Scientist: What surface of the toxin HigB-1 does this minibinder cover?

Colleague: An exposed strand near the toxin's N-terminus and the helix that follows it. Every structure and binding verdict here is computed, and none comes from an experiment.

Scientist: Here is the bacterial target: MRFVIVSKKSLALYTELKGAERYPPGIVDAFFDAIAMIDAIQDDKELLAFRGYHFEKLKGKLKAFHSLRLNKQYRLLVKLLEDGEGKYFEIADIDDYH

And here is the starting binder, 91 residues long: QLQLIAIPIVERDADGRLVIKAIFQRREYDREELRAALQKLIDLIDEMKREGQPGADDLREFAEYLLRFRLKLATDPEDRARIEAALAELQ

The two are predicted to dock like this:
Amino acid sequence: MRFVIVSKKSLALYTELKGAERYPPGIVDAFFDAIAMIDAIQDDKELLAFRGYHFEKLKGKLKAFHSLRLNKQYRLLVKLLEDGEGKYFEIADIDDYH
Amino acid sequence: QLQLIAIPIVERDADGRLVIKAIFQRREYDREELRAALQKLIDLIDEMKREGQPGADDLREFAEYLLRFRLKLATDPEDRARIEAALAELQ
């Protein structure tokens, strides 16, 4: 599916690996793996088959977001949006949710 | 051949401020289309700087990341030189 990067931090990480040192080993790889999965799927419901991501809509202050779990401490915040060409993901940030 | 292409889109947020989004999608690589879109972005940033509009530095940083992403994909020396010139213009 199409995806949009809106955070300068996430764009710098995705395009230049800038800021990778702030995360524990494996989190940046999981971030790239999650985005590669979003790129490869045809519909958001396909993420539900990959139970390790725990793809879910959030509640409360973050109810506009969905999350993909990167590990037991970090998640990738995204929005599922739609325009005239169909659904797409808006990639927000890696979030520390412990 | 479809490639993952980064396309800049300029929008206004709820406060009326200009923001750039980096759209990533699988498309045929058309270097002239991408060059033209990027030149429009550079021209907008320059206009914002001349008018003293807030947020020009944020847009410039976004444009630099998109240019560097394209530079990693570019193999034609003339494309690479044009991208490097655009990076210098953003300074």

How do they fit together?

Colleague: The binder's second strand pairs with the target's strand, F3 to I5, through backbone hydrogen bonds. Its second helix lies along the target's helix from K8 to E16.

Scientist: Before I put the binder changes A22→R + D58→N on the order sheet, are they predicted to hurt binding?

Colleague: Yes, badly, and the variant has no reliable docked arrangement. Binder A22 makes a backbone hydrogen bond with target I5, while D58 forms a salt bridge with target K8. Arginine may crowd the paired strands, and asparagine removes the charge facing K8. Either could be responsible.

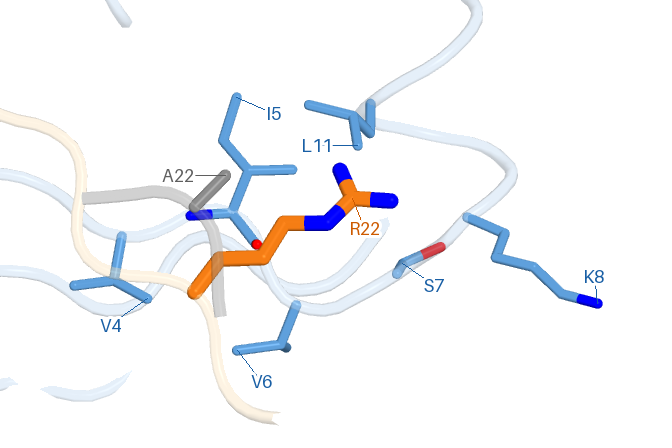
A22→R overlaid on the earlier pose near target I5, V6 and L11, with the old side chain gray, the new one orange and target residues blue. Dashes in these pictures mark polar contacts in a single prediction; the text goes by what most predictions agree on, which may be fewer bonds.

Scientist: Does I23→V + Q25→E + Y65→H strengthen predicted binding?

Colleague: Yes, and it becomes the current lead. On the binder's strand, V23 still rests on target V4, and E25 on target R2, where a negative charge may help despite the target's nearby E85. On the helix, Y65 hydrogen-bonds to target K18, whereas the smaller H65 bonds to target E16, keeps L11 and A12, and adds T15. The salt bridge to E16 passes from binder K72 to R68, and binder A22 now touches target L11. No single change can take the credit.

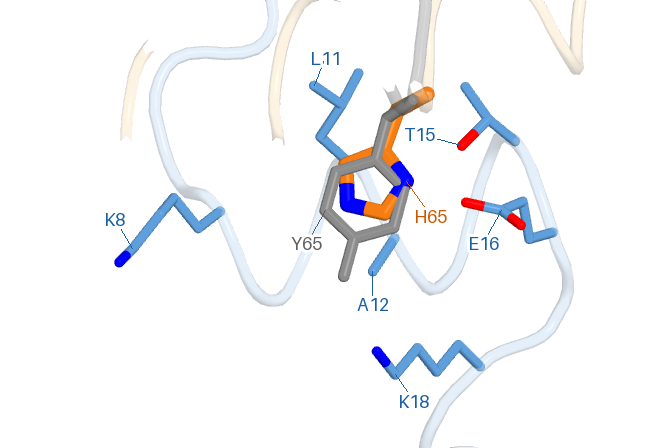
Y65→H beside target L11, A12, T15, E16 and K18.

Scientist: Is the M48→L + L87→I variant expected to outperform the current lead?

Colleague: No, they perform alike, so the lead stays. These conservative swaps sit in the binder's first and third helices, without lasting target contact before or after. Binder V23 picks up target R2, to no evident benefit.

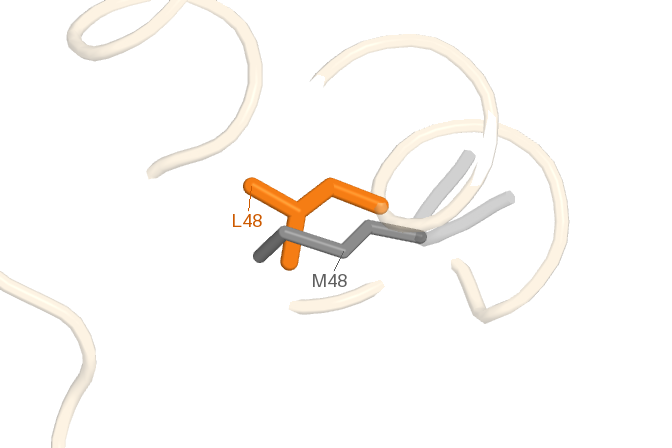
M48→L, with no target residue close enough to draw.

Scientist: Should I expect E25→W + E61→D to hurt binding?

Colleague: Yes, predicted binding suffers heavily, and the docking becomes uncertain. Binder E25 lies against target R2, and E61 forms a salt bridge with target K8. Tryptophan puts a bulky, neutral ring beside the arginine, while aspartate keeps its charge but may be too short to reach the lysine.

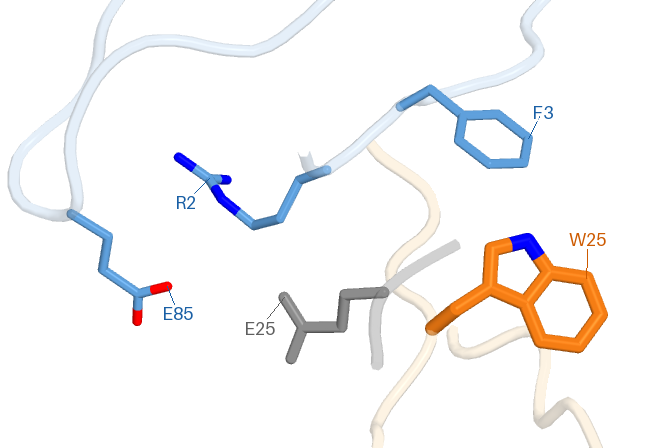
E25→W overlaid on the earlier pose near target R2, F3 and E85.

Scientist: Does L4→H + R26→H + H65→S make the modelled binding stronger?

Colleague: No, it gets much weaker, with no dependable placement on the target. In the lead, binder L4 touches target F3, R26 pairs with target D39, and H65 covers target L11 while bonding to E16. The variant makes the first more polar, largely removes the second's charge and shrinks the third, so there are several plausible causes.

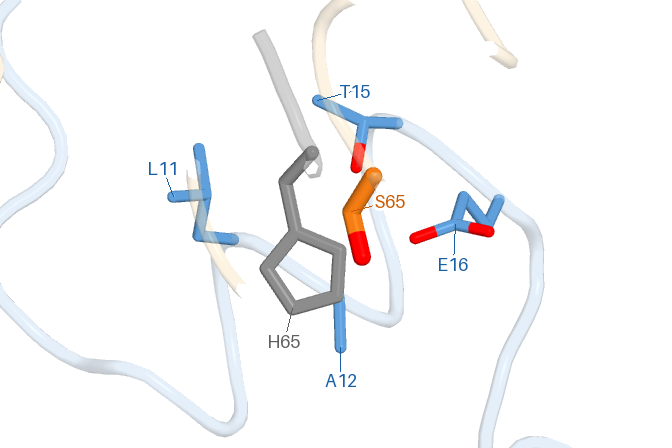
H65→S overlaid on the earlier pose near target L11, A12, T15 and E16.

Scientist: Does A22→K + R26→Q beat the current lead in the predictions?

Colleague: No, it falls far behind and finds no convincing fit. Binder A22 sits against target I5 and L11, probably an awkward place for a long, charged lysine. Glutamine at 26 can hydrogen-bond but cannot replace arginine's salt bridge to target D39.

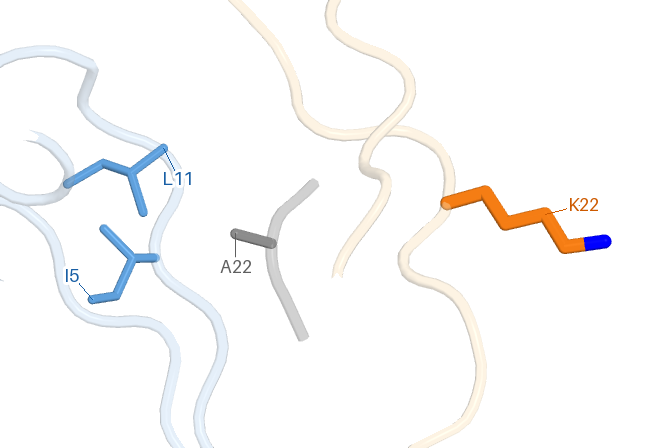
A22→K overlaid on the earlier pose near target I5 and L11.

Scientist: Before I order L4→S + A22→E, is binding predicted to suffer?

Colleague: Yes, severely, and the complex is poorly defined. Serine offers target F3 little of leucine's greasy surface, and glutamate brings a charge toward target I5 and L11. Both signs of charge have now fared badly at binder position 22. That suggests a preference for something small and nonpolar, though each came with another change.

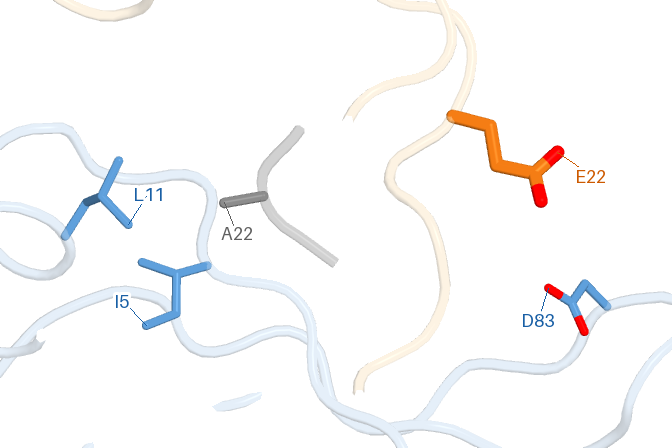
A22→E overlaid on the earlier pose near target I5, L11 and D83.

Scientist: Is F24→Q + D58→S + R68→I expected to strengthen binding?

Colleague: No, predicted binding drops sharply, leaving no trustworthy pose. Binder F24 bonds to the backbone of target F3 and sets its ring among F3, I5, L11 and Y14, a hydrophobic patch that should suit glutamine poorly. The other changes remove the charges that pair with target K8 and E16, so the losses cannot be separated.

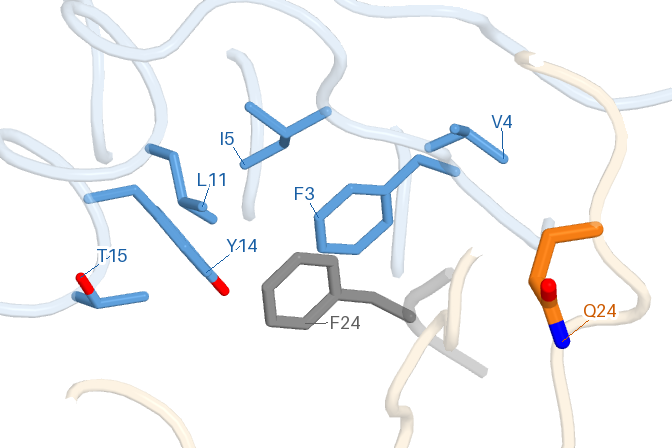
F24→Q overlaid on the earlier pose near target F3, I5, L11 and Y14.

Scientist: Does the I7→R + E32→A variant outperform the current lead?

Colleague: Yes, it is predicted to bind better and takes over as lead. Neither position, in the binder's first strand and first helix, holds on to the target before or after. Binder V23 gains contact with target R2, while E61 loses its salt bridge to target K8. These shifts don't clearly explain the gain.

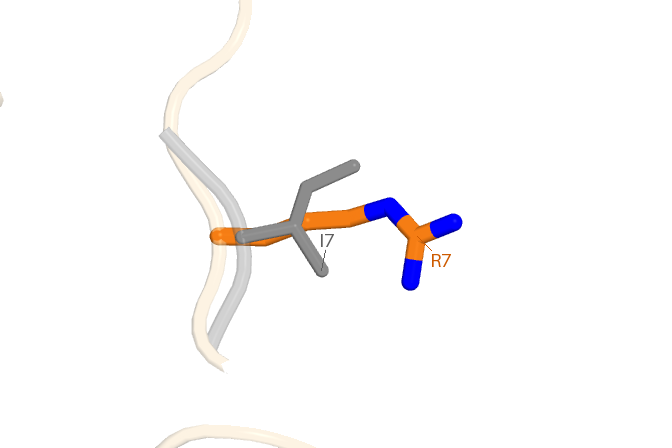
I7→R, with no target residue within drawing range.

Scientist: Would I20→L + F24→L harm predicted binding?

Colleague: Yes, greatly, and the binder's position becomes doubtful. Binder I20 only grazes target V6, whereas F24 fills the patch around target F3, I5, L11 and Y14. Leucine is hydrophobic too, but smaller and not flat. I suspect the lost ring, although the change at 20 could also disturb the strand.

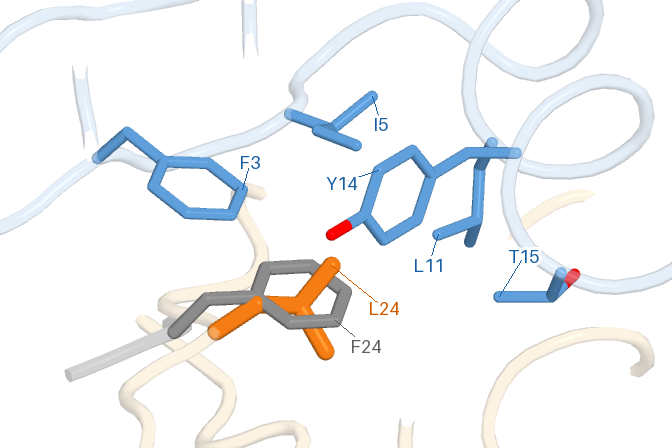
F24→L beside target F3, I5, L11 and Y14.

Scientist: Does K21→Q + E25→Y tighten binding in the model?

Colleague: No, it is far weaker, with no settled way of docking. Binder K21 lies across target V4 and V6, presumably using its long hydrocarbon stem, which glutamine shortens. Tyrosine, like tryptophan earlier, replaces the acid beside target R2 with a large ring.

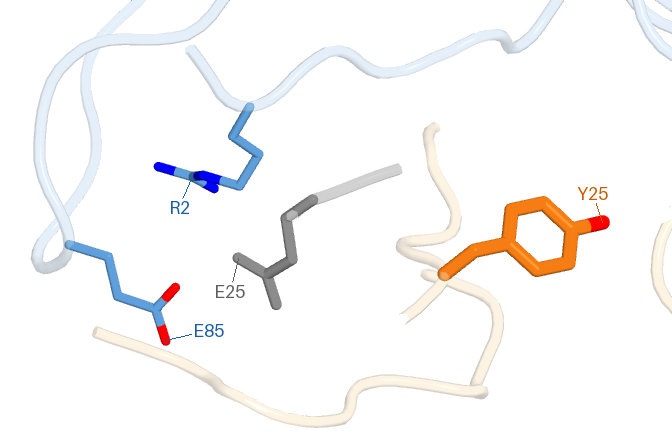
E25→Y overlaid on the earlier pose near target R2 and E85.

Scientist: Is F24→L + H65→Q + F69→M predicted to outdo the current lead?

Colleague: No, it does much worse and yields no credible complex. Binder F24 loses its ring again. H65, which touches target L11 and A12 and bonds to E16, and F69, which rests on target Y14 and T15, both become flexible chains. Rigid rings may cover this surface better.

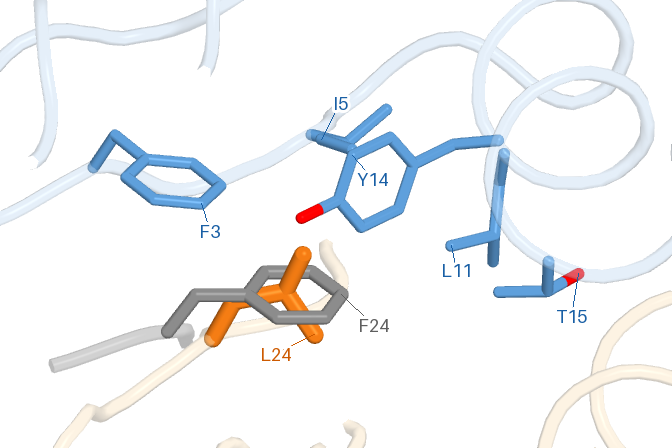
F24→L among target F3, I5, L11, Y14 and T15.

Scientist: Before K21→L + L66→A goes on the order sheet, does it hurt predicted binding?

Colleague: Yes, by a wide margin, and the docking is unreliable. Leucine looks reasonable against target V4 and V6, but lacks binder K21's reach and charge. Binder L66 only brushes target L11, so alanine might matter more to the binder's own packing. The contacts alone don't account for so large a loss.

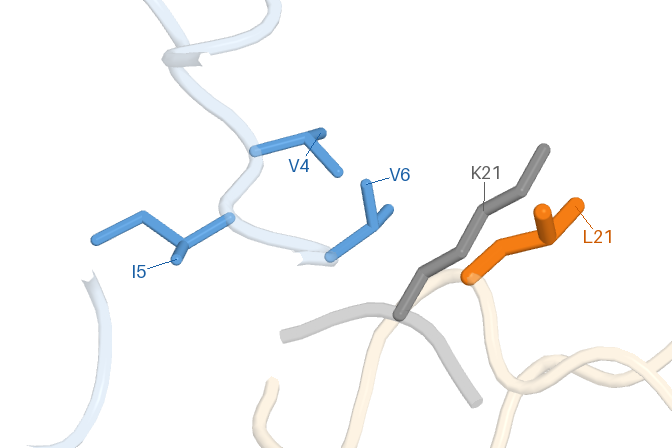
K21→L overlaid on the earlier pose near target V4, I5 and V6.

Scientist: Does R26→Y + F69→A strengthen the computed binding?

Colleague: No, it weakens greatly, and no clear pose emerges. Tyrosine cannot form binder R26's salt bridge to target D39, and alanine is too small to cover target Y14 and T15 as F69 does. Every replacement of R26 has fared poorly, though always in company.

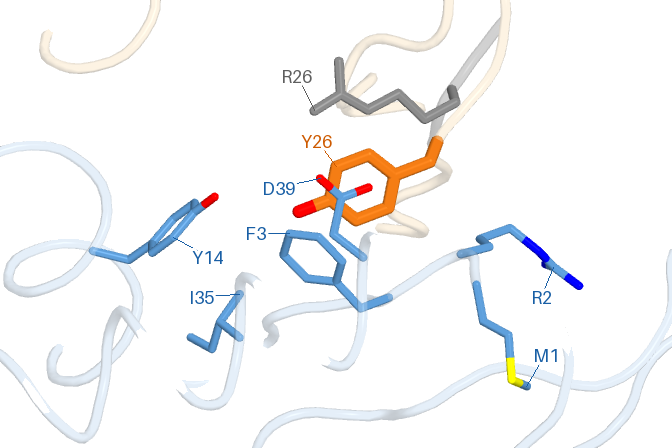
R26→Y overlaid on the earlier pose near target F3, Y14, I35 and D39.

Scientist: Does the E25→Y + R68→K variant outperform the current lead?

Colleague: No, it is predicted to bind far worse, without a believable fit. Lysine keeps the charge with which binder R68 pairs with target E16, so it looks the milder change. An aromatic next to target R2 is a recurring suspect, but this pair cannot establish that.

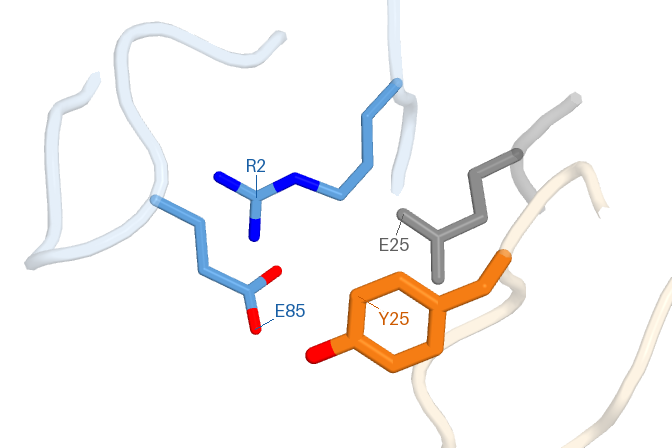
E25→Y laid onto the earlier pose beside target R2 and E85.

Scientist: Is R17→F + E28→P likely to hurt binding?

Colleague: No, it is predicted to help, and this becomes the current lead. Neither site, in the binder's second strand and the loop after it, has steady target contact in either form. Elsewhere, binder E61 regains its salt bridge to target K8, F62 touches target V6 and H65 rests against target E16, while A22 loses target L11. Proline may stiffen the loop, but that is conjecture.

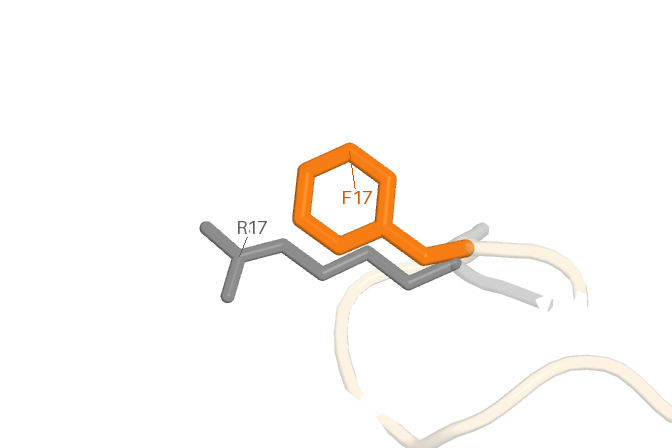
R17→F, with no target residue near enough to show.

Scientist: Does F62→W + R68→K strengthen predicted binding?

Colleague: No, it gets much weaker, although the binder still docks. W62 touches target V6, S7, K8 and L11 just as F62 does, and K68 keeps the salt bridge to target E16. Binder A22 regains target L11, but L4 loses target F3 and V23 loses target R2. The larger ring may shift the binder, or lysine may be a poorer partner than arginine, since both variants carrying it fare badly.

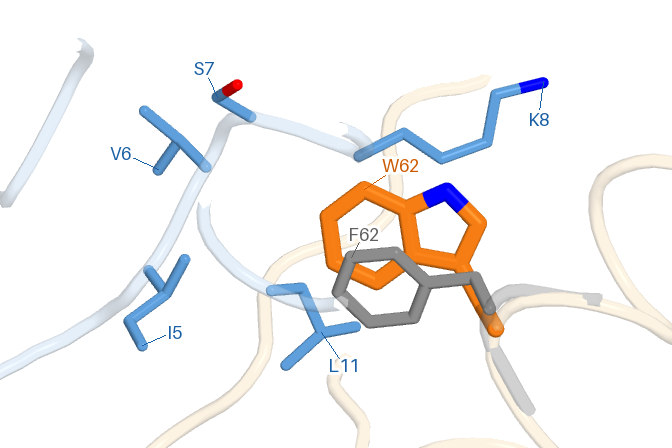
F62→W beside target I5, V6, S7, K8 and L11.

Scientist: Is L44→A + L59→A + A88→R expected to outperform the current lead?

Colleague: Yes, it does, and it becomes the new lead. The changes fall in the binder's first, second and third helices, with no sustained target contact before or after. Binder A22 recovers target L11, and F62 now reaches target I5. Trimming the leucines may let the helices settle differently, but any such effect is indirect.

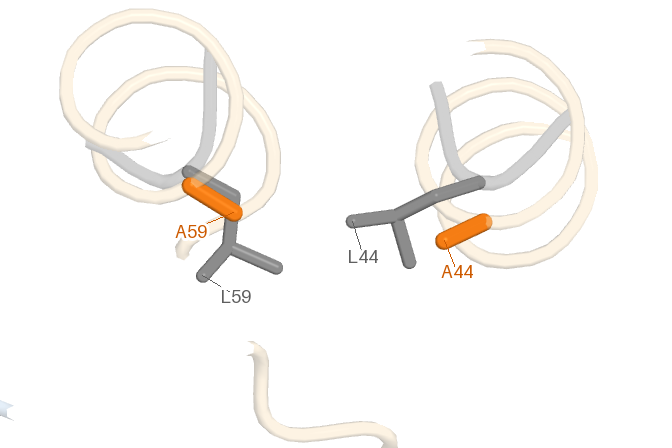
L44→A + L59→A, with no target residue close enough to draw.

Scientist: Before I order P8→A + M48→L, is it predicted to hurt binding?

Colleague: Yes, severely, and the pose can no longer be trusted. Neither binder residue has a steady target contact in the lead, so the contacts give no explanation. M48→L was tolerated in an earlier variant, which points toward the proline in the first strand, although the rest of the binder has changed since.

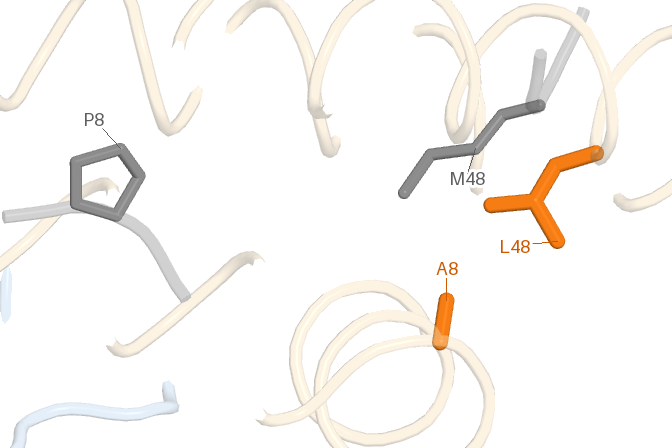
P8→A + M48→L overlaid on the earlier pose, with no target residue within drawing range.

Scientist: Which design comes out best overall?

Colleague: The current lead, which has a confidently modelled interface and far better predicted binding than the start. It carries I7→R + R17→F + I23→V + Q25→E + E28→P + E32→A + L44→A + L59→A + Y65→H + A88→R.

Its sequence is: QLQLIARPIVERDADGFLVIKAVFERRPYDRAELRAALQKLIDAIDEMKREGQPGADDAREFAEHLLRFRLKLATDPEDRARIEAALRELQ

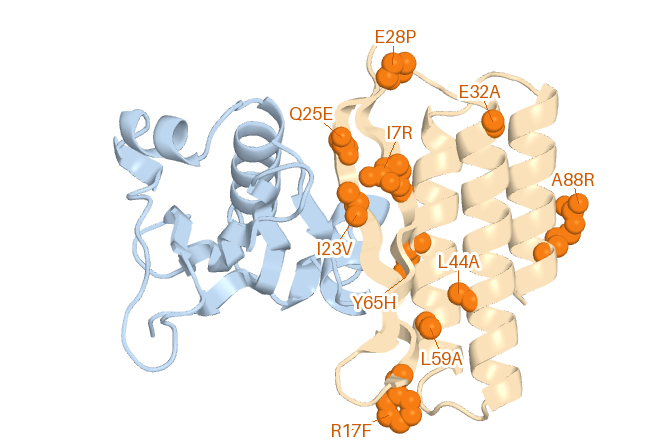
The whole final complex, with the target pale blue, the binder pale orange and side chains that differ from the start as orange spheres.

Scientist: So what does this target want from a binder?

Colleague: The predictions favor a strand paired with the target's F3 and I5, with a small alanine at binder position 22 and phenylalanine at 24 filling the hydrophobic patch. Binder L4, K21 and V23 cover the target's strand, and E25 lies beside target R2. Along the binder's helix, they favor F62 against target I5 through K8 and L11, H65 bonding to target E16, and F69 on target Y14 and T15. Around that core go complementary charges: binder R26 for target D39, D58 and E61 for target K8, and R68 for target E16, with K72 bonding to the backbone of target T15.

They disfavor variants with long charged residues at binder position 22, large rings at 25, lost rings at 24, 65 or 69, or missing salt-bridge partners. Even conservative swaps at the interface deserve caution, and positions away from it can move predicted binding either way. Because the changes all come in groups, each preference remains an inference.